# A nanobody against an acyl carrier protein

The target was an acyl carrier protein from Hyphomicrobiales, a member of a family that ferries growing acyl chains between enzymes.

Target sequence: MGLANLTESQTDREPAQNQPAILTGALLAVFAGHSRVMDKIREFIEEQFLIEFDESFPETSDLFKEGVMDSFGYIQLIRFLEKEFDIKFTEQEITGGVMVSLTQIEQAVQRKVAARAS

Starting nanobody (VHH) sequence: QVQLVETGGGLVQPGGSLRLSCTASGFISKLSSLNWVRQAPGKGLEWLSGILLIGGGKYYADSVKGRFTISRDNAKNTLYLQMNSLQPDDTAVYFCAKGPDLNPDFPDPDAFDIWGQGTQVTVSS

This is the structural model for those sequences.
Amino acid sequence: MGLANLTESQTDREPAQNQPAILTGALLAVFAGHSRVMDKIREFIEEQFLIEFDESFPETSDLFKEGVMDSFGYIQLIRFLEKEFDIKFTEQEITGGVMVSLTQIEQAVQRKVAARAS
Amino acid sequence: QVQLVETGGGLVQPGGSLRLSCTASGFISKLSSLNWVRQAPGKGLEWLSGILLIGGGKYYADSVKGRFTISRDNAKNTLYLQMNSLQPDDTAVYFCAKGPDLNPDFPDPDAFDIWGQGTQVTVSS
């Protein structure tokens, strides 16, 4: 029964710690940058809309359907994202219903940051 | 090129009503706002009301809240201002104006980038 005990505890909490020996400098920079992007977006949303993401309000929650964010707040969020991360969303990306949760917003930001390469 | 044209101004007695229309020619982004602004004789520009095209949120200056109603007919590409209980102080040239994309700063008419030519409303007995 040792394998069952290891999978519950170690895999959930240890993946990053078990990976440092195989990470390159470029991979470490990508991993650190990803975490920083999510944290900045979460902080803005929690402060702007006076909410806290937790077990009862997960990061996958639809901010419009939950009544947390209206169109005015959404436009302010888009302006923050474009300025903070030096990116530009298209009108279709903004109006297409693909950025309504923290997880979707973070994914959209990451795609735009990756596409910005000079 | 987007153009805005206001109609529906005129002379009305105190307590009366008017409905102003603003017809847009050309494409207006859903990321924009459409606004009503007035300029009374010898006065500066006063923002009255605005609508966010995304989501349709409607906003009013305290001076007209309860008397004026903004609305939009997307099929006709037309913005409306229903003005009730008009008083002599409402006498002004009324403008329709478009805000820049992703800038919902409604109280600042200096931020608006496309303006109509205006329509005169005169409230007098």

The site on the target was largely helical. It combined hydrophobic residues (Phe64, Phe72, Tyr74, Ile75, Ile78, Ile94) with polar and charged ones (Ser71, Arg79, Glu82, Lys83, Glu91, Thr95 and, in a loop, Asp70). Numbering runs sequentially along each chain and follows no antibody scheme.

All structures and outcomes described here are a model's predictions, unverified by experiment. Each variant carried substitutions in the nanobody and was compared with the working design, the best one up to that point. The starting nanobody had no reliable placement on the target.

## Ile54 to Val, Leu102 to His and Phe106 to Val

Combining Ile54 to Val in CDR2 with Leu102 to His and Phe106 to Val in CDR3 ranked worse, and the starting design was retained. Each substitution reduced hydrophobic surface, but neither design docked convincingly, so contacts could not explain the decline.

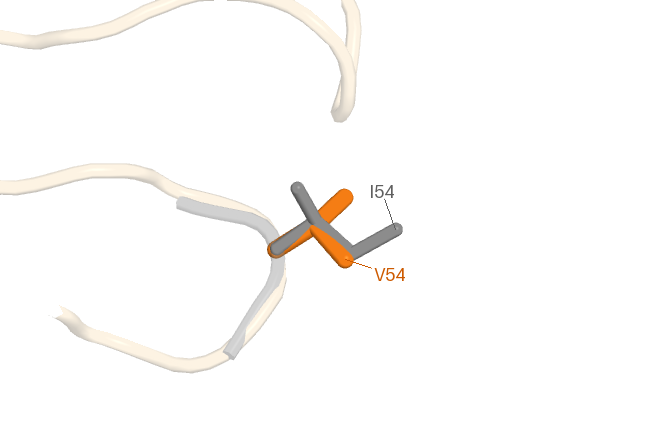
Ile54 to Val, with the old binder laid onto the new pose, the old side chain gray and the new one orange; target residues, blue in other close-ups, are too distant to be drawn. Throughout, dashed lines are the polar contacts of just the one model drawn; the discussion ignores those that don't recur across predictions.

## Pro104 to Trp

Pro104 to Trp was predicted to be damaging and was dropped. It exchanged a rigid CDR3 residue for a large aromatic one, and the nanobody's placement remained uncertain.

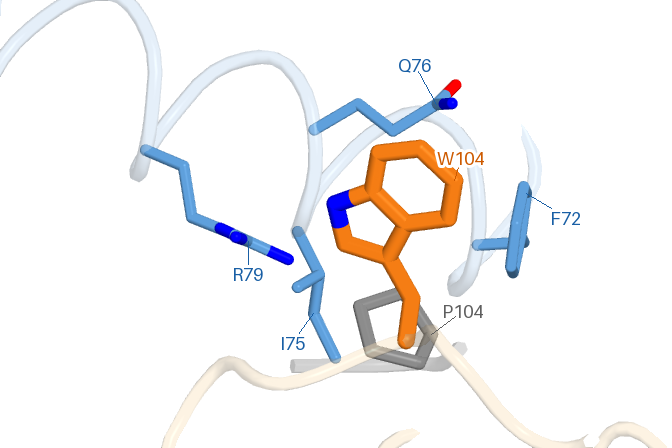
Pro104 to Trp beside target Phe72, Ile75, Gln76 and Arg79.

## Ser29 to Lys, Leu52 to Met and Asn103 to Trp

Together, Ser29 to Lys, Leu52 to Met and Asn103 to Trp were expected to hurt, and none was kept. They added a positive charge to CDR1, a more flexible side chain to CDR2 and bulk to CDR3, without producing a dependable interface to interpret.

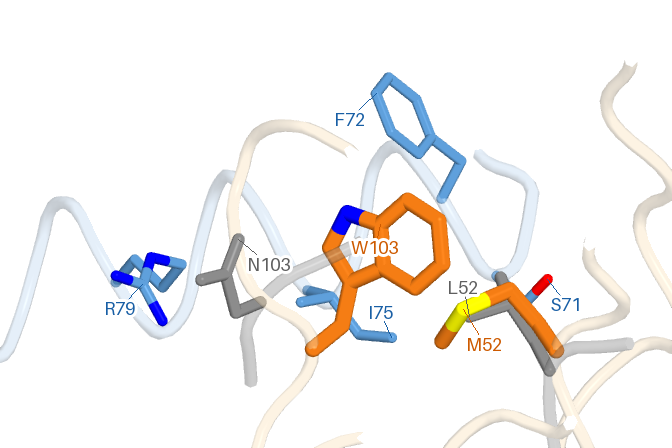
Leu52 to Met and Asn103 to Trp with target Ser71, Phe72, Ile75 and Arg79.

## Leu31 to His, Ile54 to Thr and Tyr59 to Phe

The variant bearing Leu31 to His in CDR1 and Ile54 to Thr and Tyr59 to Phe in CDR2 ranked worse and was set aside. Two aliphatic side chains became polar and an aromatic ring lost its hydroxyl. With the pose still unsettled, the cause was unclear.

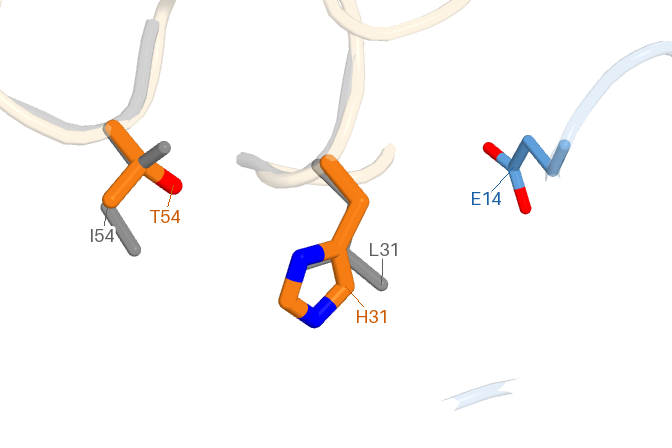
Ile54 to Thr and Leu31 to His with target Glu14, the old binder laid onto the new pose.

## Ile54 to Val

On its own, Ile54 to Val was computed to be unfavorable, leaving the starting design in place. Valine keeps isoleucine's branching but is a carbon shorter. No trustworthy contacts were available to show why that mattered.

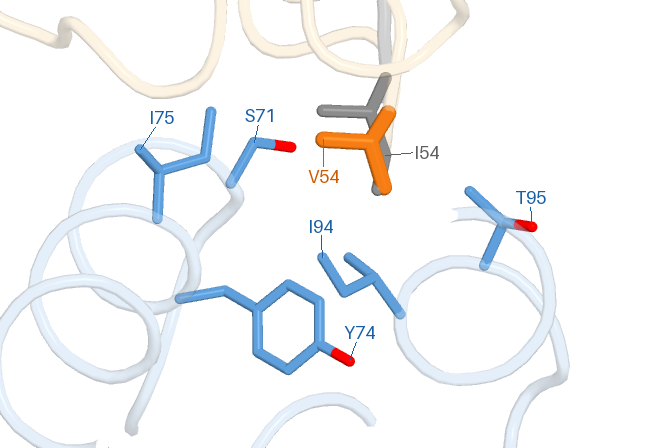
Ile54 to Val among target Ser71, Tyr74, Ile75, Ile94 and Thr95.

## Ile54 to Phe, Gly55 to Met and Pro104 to Val

Ile54 to Phe, Gly55 to Met and Pro104 to Val were jointly predicted to be advantageous, and this variant became the working design. The nanobody now adopted a defined pose. In CDR2, Phe54 lay against target Tyr74 and Thr95, and Met55 reached target Phe64. In CDR3, Val104 met target Phe72 and Ile75.

The added nonpolar surface plausibly complemented the hydrophobic part of the site, although this variant could not apportion credit among the substitutions.

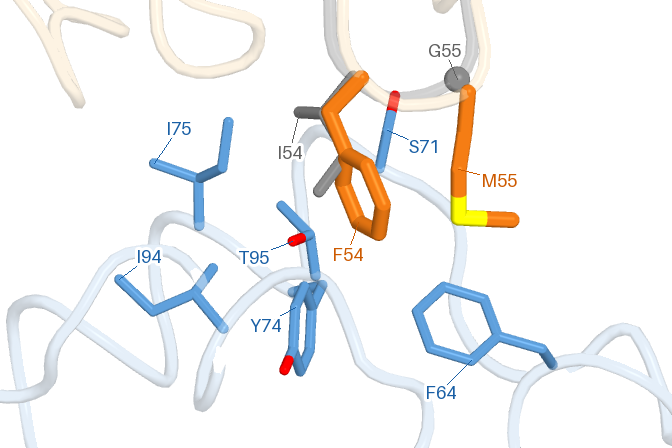
Ile54 to Phe and Gly55 to Met with target Phe64, Ser71, Tyr74, Ile75, Ile94 and Thr95.

## Phe54 to Pro

Phe54 to Pro ranked far worse and was discarded. The ring that had rested on target Tyr74 and Thr95 was gone, and so was the defined pose. Proline offers less reach and restricts the backbone, and either property may have disturbed the fit of CDR2.

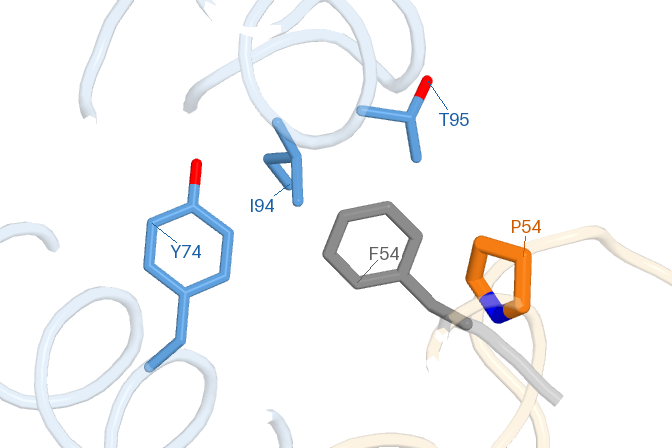
Phe54 to Pro, laid onto the earlier pose, near target Tyr74, Ile94 and Thr95.

## Leu102 to Asp

Leu102 to Asp was predicted to be severely damaging, so leucine stayed. This CDR3 residue had nestled against target Ile75, Ile78, Arg79 and Ile94, whereas the variant could not be placed reliably. Burying a carboxylate among isoleucines probably cost more than any attraction to the arginine could repay.

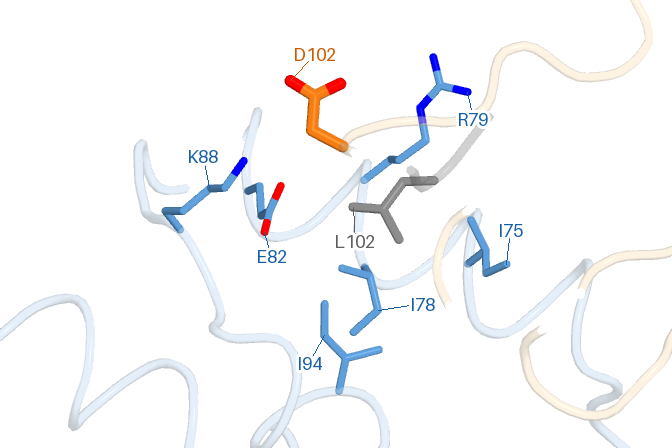
Leu102 to Asp, laid onto the earlier pose, with target Ile75, Ile78, Arg79, Glu82, Lys88 and Ile94.

## Leu52 to Asp

Changing Leu52 to Asp was computed to be highly unfavorable and was not carried forward. In CDR2, the leucine had covered target Ser71, Phe72 and Ile75, and with aspartate the docking became uncertain. A short, strongly hydrated side chain was presumably a poor partner for this mostly nonpolar patch.

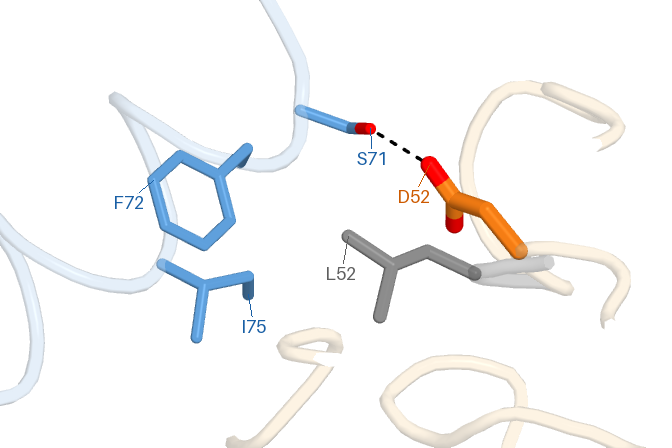
Leu52 to Asp facing target Ser71, Phe72 and Ile75.

## Leu52 to Tyr, Tyr59 to Arg and Val104 to Pro

The combination of Leu52 to Tyr, Tyr59 to Arg and Val104 to Pro was predicted to be tolerated, ranking about level with the working design without replacing it. Tyr52 preserved leucine's contacts with target Ser71, Phe72 and Ile75. Tyr59 had leaned on target Phe72 and hydrogen-bonded to its backbone; Arg59 kept the packing but traded that bond for a salt bridge to target Asp70.

Pro104 touched target Arg79 in place of Phe72 and Ile75, and binder Phe54 gained a backbone hydrogen bond with target Ser71. Gains and losses may have cancelled, or each change may have mattered little.

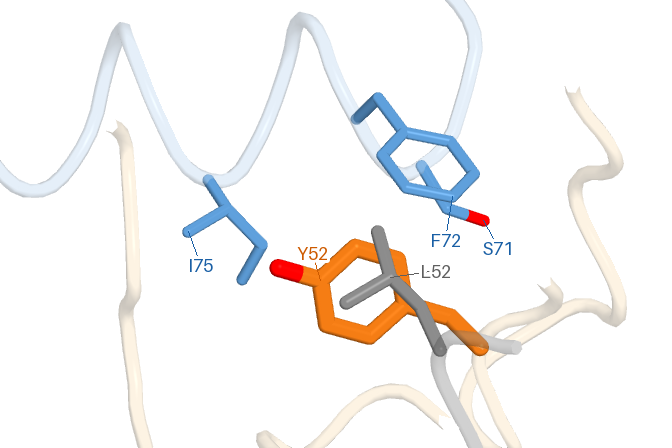
Leu52 to Tyr against target Ser71, Phe72 and Ile75.

## Lys30 to His, Leu52 to Asn and Tyr59 to Val

With Lys30 to His, Leu52 to Asn and Tyr59 to Val, the nanobody ranked far worse, and the set was rejected. No clear pose survived. Lys30 in CDR1 had only grazed target Glu91, so the likelier causes were a small polar residue at position 52 and the loss of Tyr59's interactions with target Phe72. The effects could not be separated.

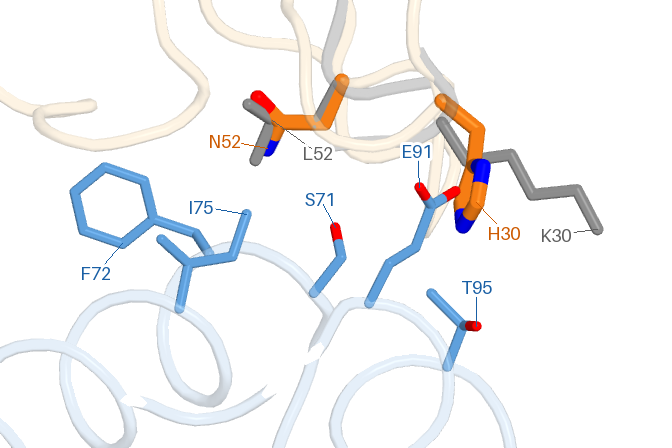
Lys30 to His and Leu52 to Asn, laid onto the earlier pose, with target Ser71, Phe72, Ile75, Glu91 and Thr95.

## Leu102 to Trp

Leu102 to Trp was expected to hurt greatly and was not adopted. The variant lacked a credible pose, perhaps because the indole was too large for the space among target Ile75, Ile78, Arg79 and Ile94. Taken with the aspartate result, this suggested that both size and hydrophobicity mattered here.

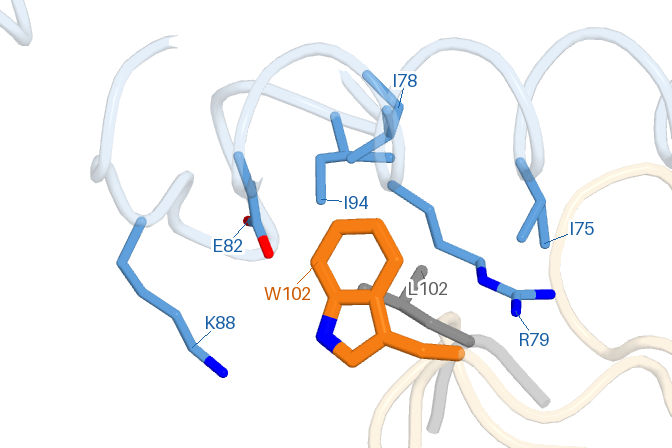
Leu102 to Trp with target Ile75, Ile78, Arg79, Glu82, Lys88 and Ile94.

## Ser29 to Arg

Ser29 to Arg in CDR1 ranked worse, and serine remained. It had made only glancing contact with target Glu91. Although arginine can pair with glutamate, the variant's placement became doubtful, a result that so marginal a contact did not explain.

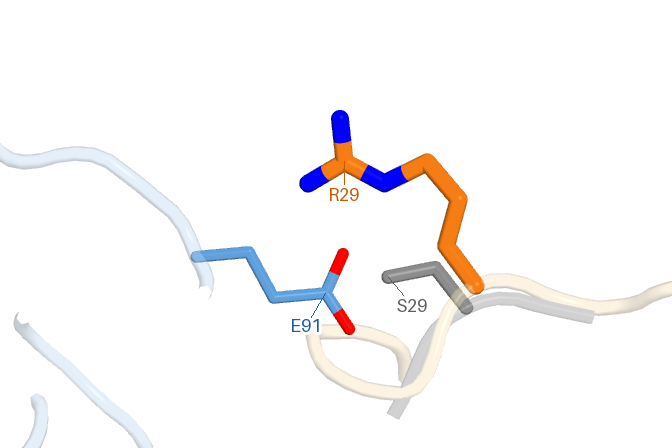
Ser29 to Arg, laid onto the earlier pose, near target Glu91.

## Leu31 to Gly

Leu31 to Gly was computed to be strongly unfavorable and was abandoned. The CDR1 leucine had sat against target Glu91 and Ile94, and without it the pose was no longer secure. Glycine removed that side-chain packing and may also have loosened the loop.

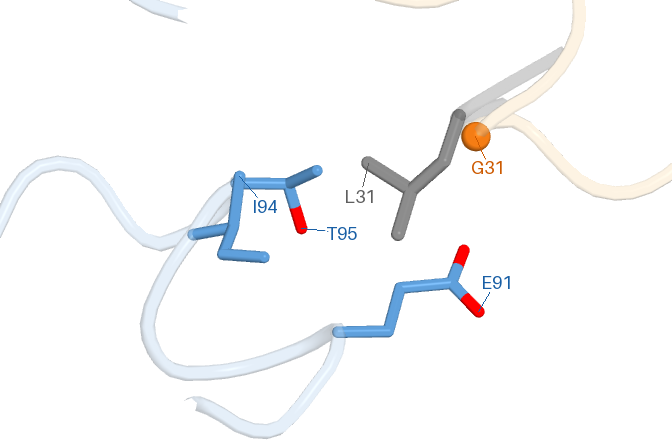
Leu31 to Gly, laid onto the earlier pose, with target Glu91, Ile94 and Thr95.

## Val104 to Glu

Val104 to Glu was expected to help, and it entered the working design. Where valine had contacted target Phe72 and Ile75, glutamate lay along target Arg79 and formed salt bridges with it and with target Lys83. Charge pairing apparently outweighed the lost nonpolar contact. Unlike the aspartates at binder positions 52 and 102, this carboxylate could probably reach basic partners without being buried in the hydrophobic patch.

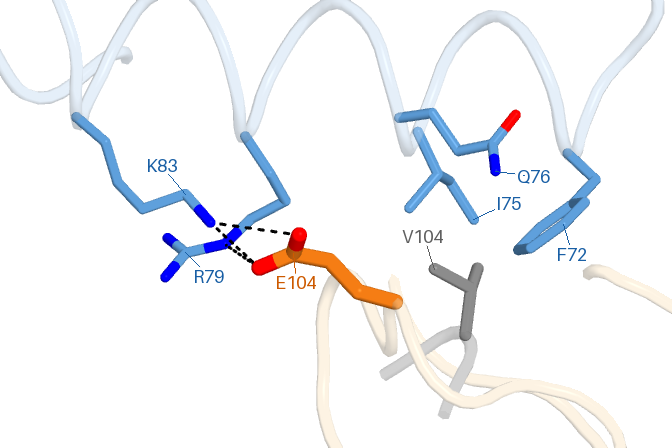
Val104 to Glu with target Phe72, Ile75, Gln76, Arg79 and Lys83.

## Phe54 to Ile

Phe54 to Ile, which restored the original residue, ranked far better and was kept. Phenylalanine had touched target Tyr74 and Thr95, whereas isoleucine fitted among target Ser71, Tyr74, Ile75 and Ile94. Nearby, binder Gly57 gained a backbone hydrogen bond with target Ser71, while binder Tyr59 lost its packing against target Phe72.

The branched side chain may have let CDR2 seat more closely. The earlier gain that accompanied Phe54 therefore probably came from Met55, Val104 or both.

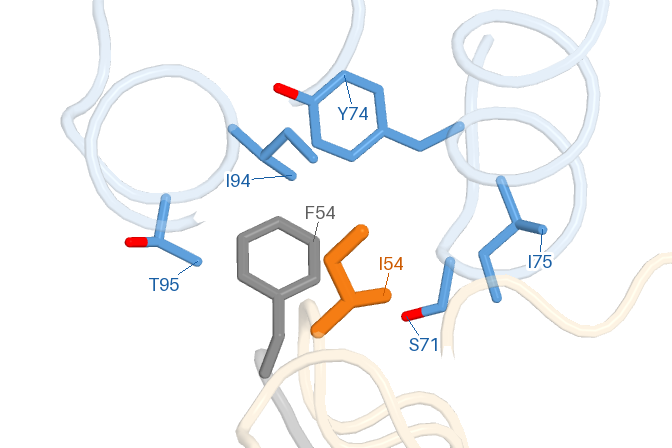
Phe54 to Ile among target Ser71, Tyr74, Ile75, Ile94 and Thr95.

## The resulting design

This last variant was the best overall. It ranked far better than the start and had a confidently predicted interface, yet differed from it only by Gly55 to Met and Pro104 to Glu.

Final sequence: QVQLVETGGGLVQPGGSLRLSCTASGFISKLSSLNWVRQAPGKGLEWLSGILLIMGGKYYADSVKGRFTISRDNAKNTLYLQMNSLQPDDTAVYFCAKGPDLNEDFPDPDAFDIWGQGTQVTVSS

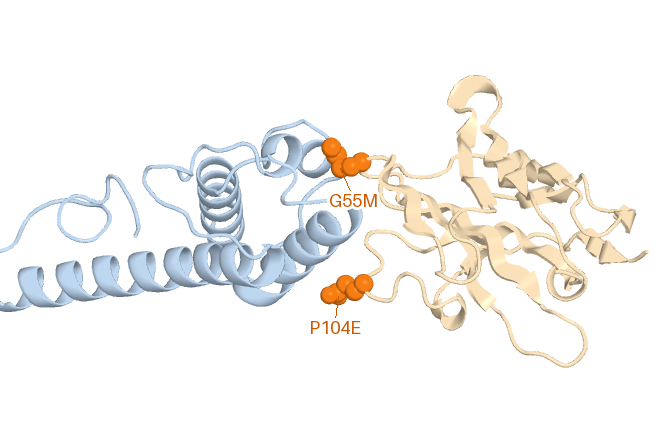
The final complex, with the target pale blue, the binder pale orange and side chains that differ from the start as orange spheres.

## What this target wants from a binder

The predictions favored medium-sized hydrophobic side chains against the target's helices: binder Leu52 on target Phe72 and Ile75, Ile54 among target Tyr74, Ile75 and Ile94, Leu102 on target Ile75 and Ile78, and Leu31 on target Ile94. Binder Met55 and Phe106 covered target Phe64 and Phe72 respectively, though neither was tested alone. Tyrosine at position 52 was tolerated in combination.

Around this core, the predictions favored binder Glu104 opposite target Arg79 and Lys83. The best model also had hydrogen bonds from the backbone of binder Gly57 to target Ser71, and from binder Tyr59 to target Asp70 and the backbone of target Phe72.

The binder substitutions to avoid, by these predictions, were aspartate at 52 or 102, tryptophan at 102, glycine at 31, arginine at 29 and proline at 54, where valine and phenylalanine also fell short of isoleucine.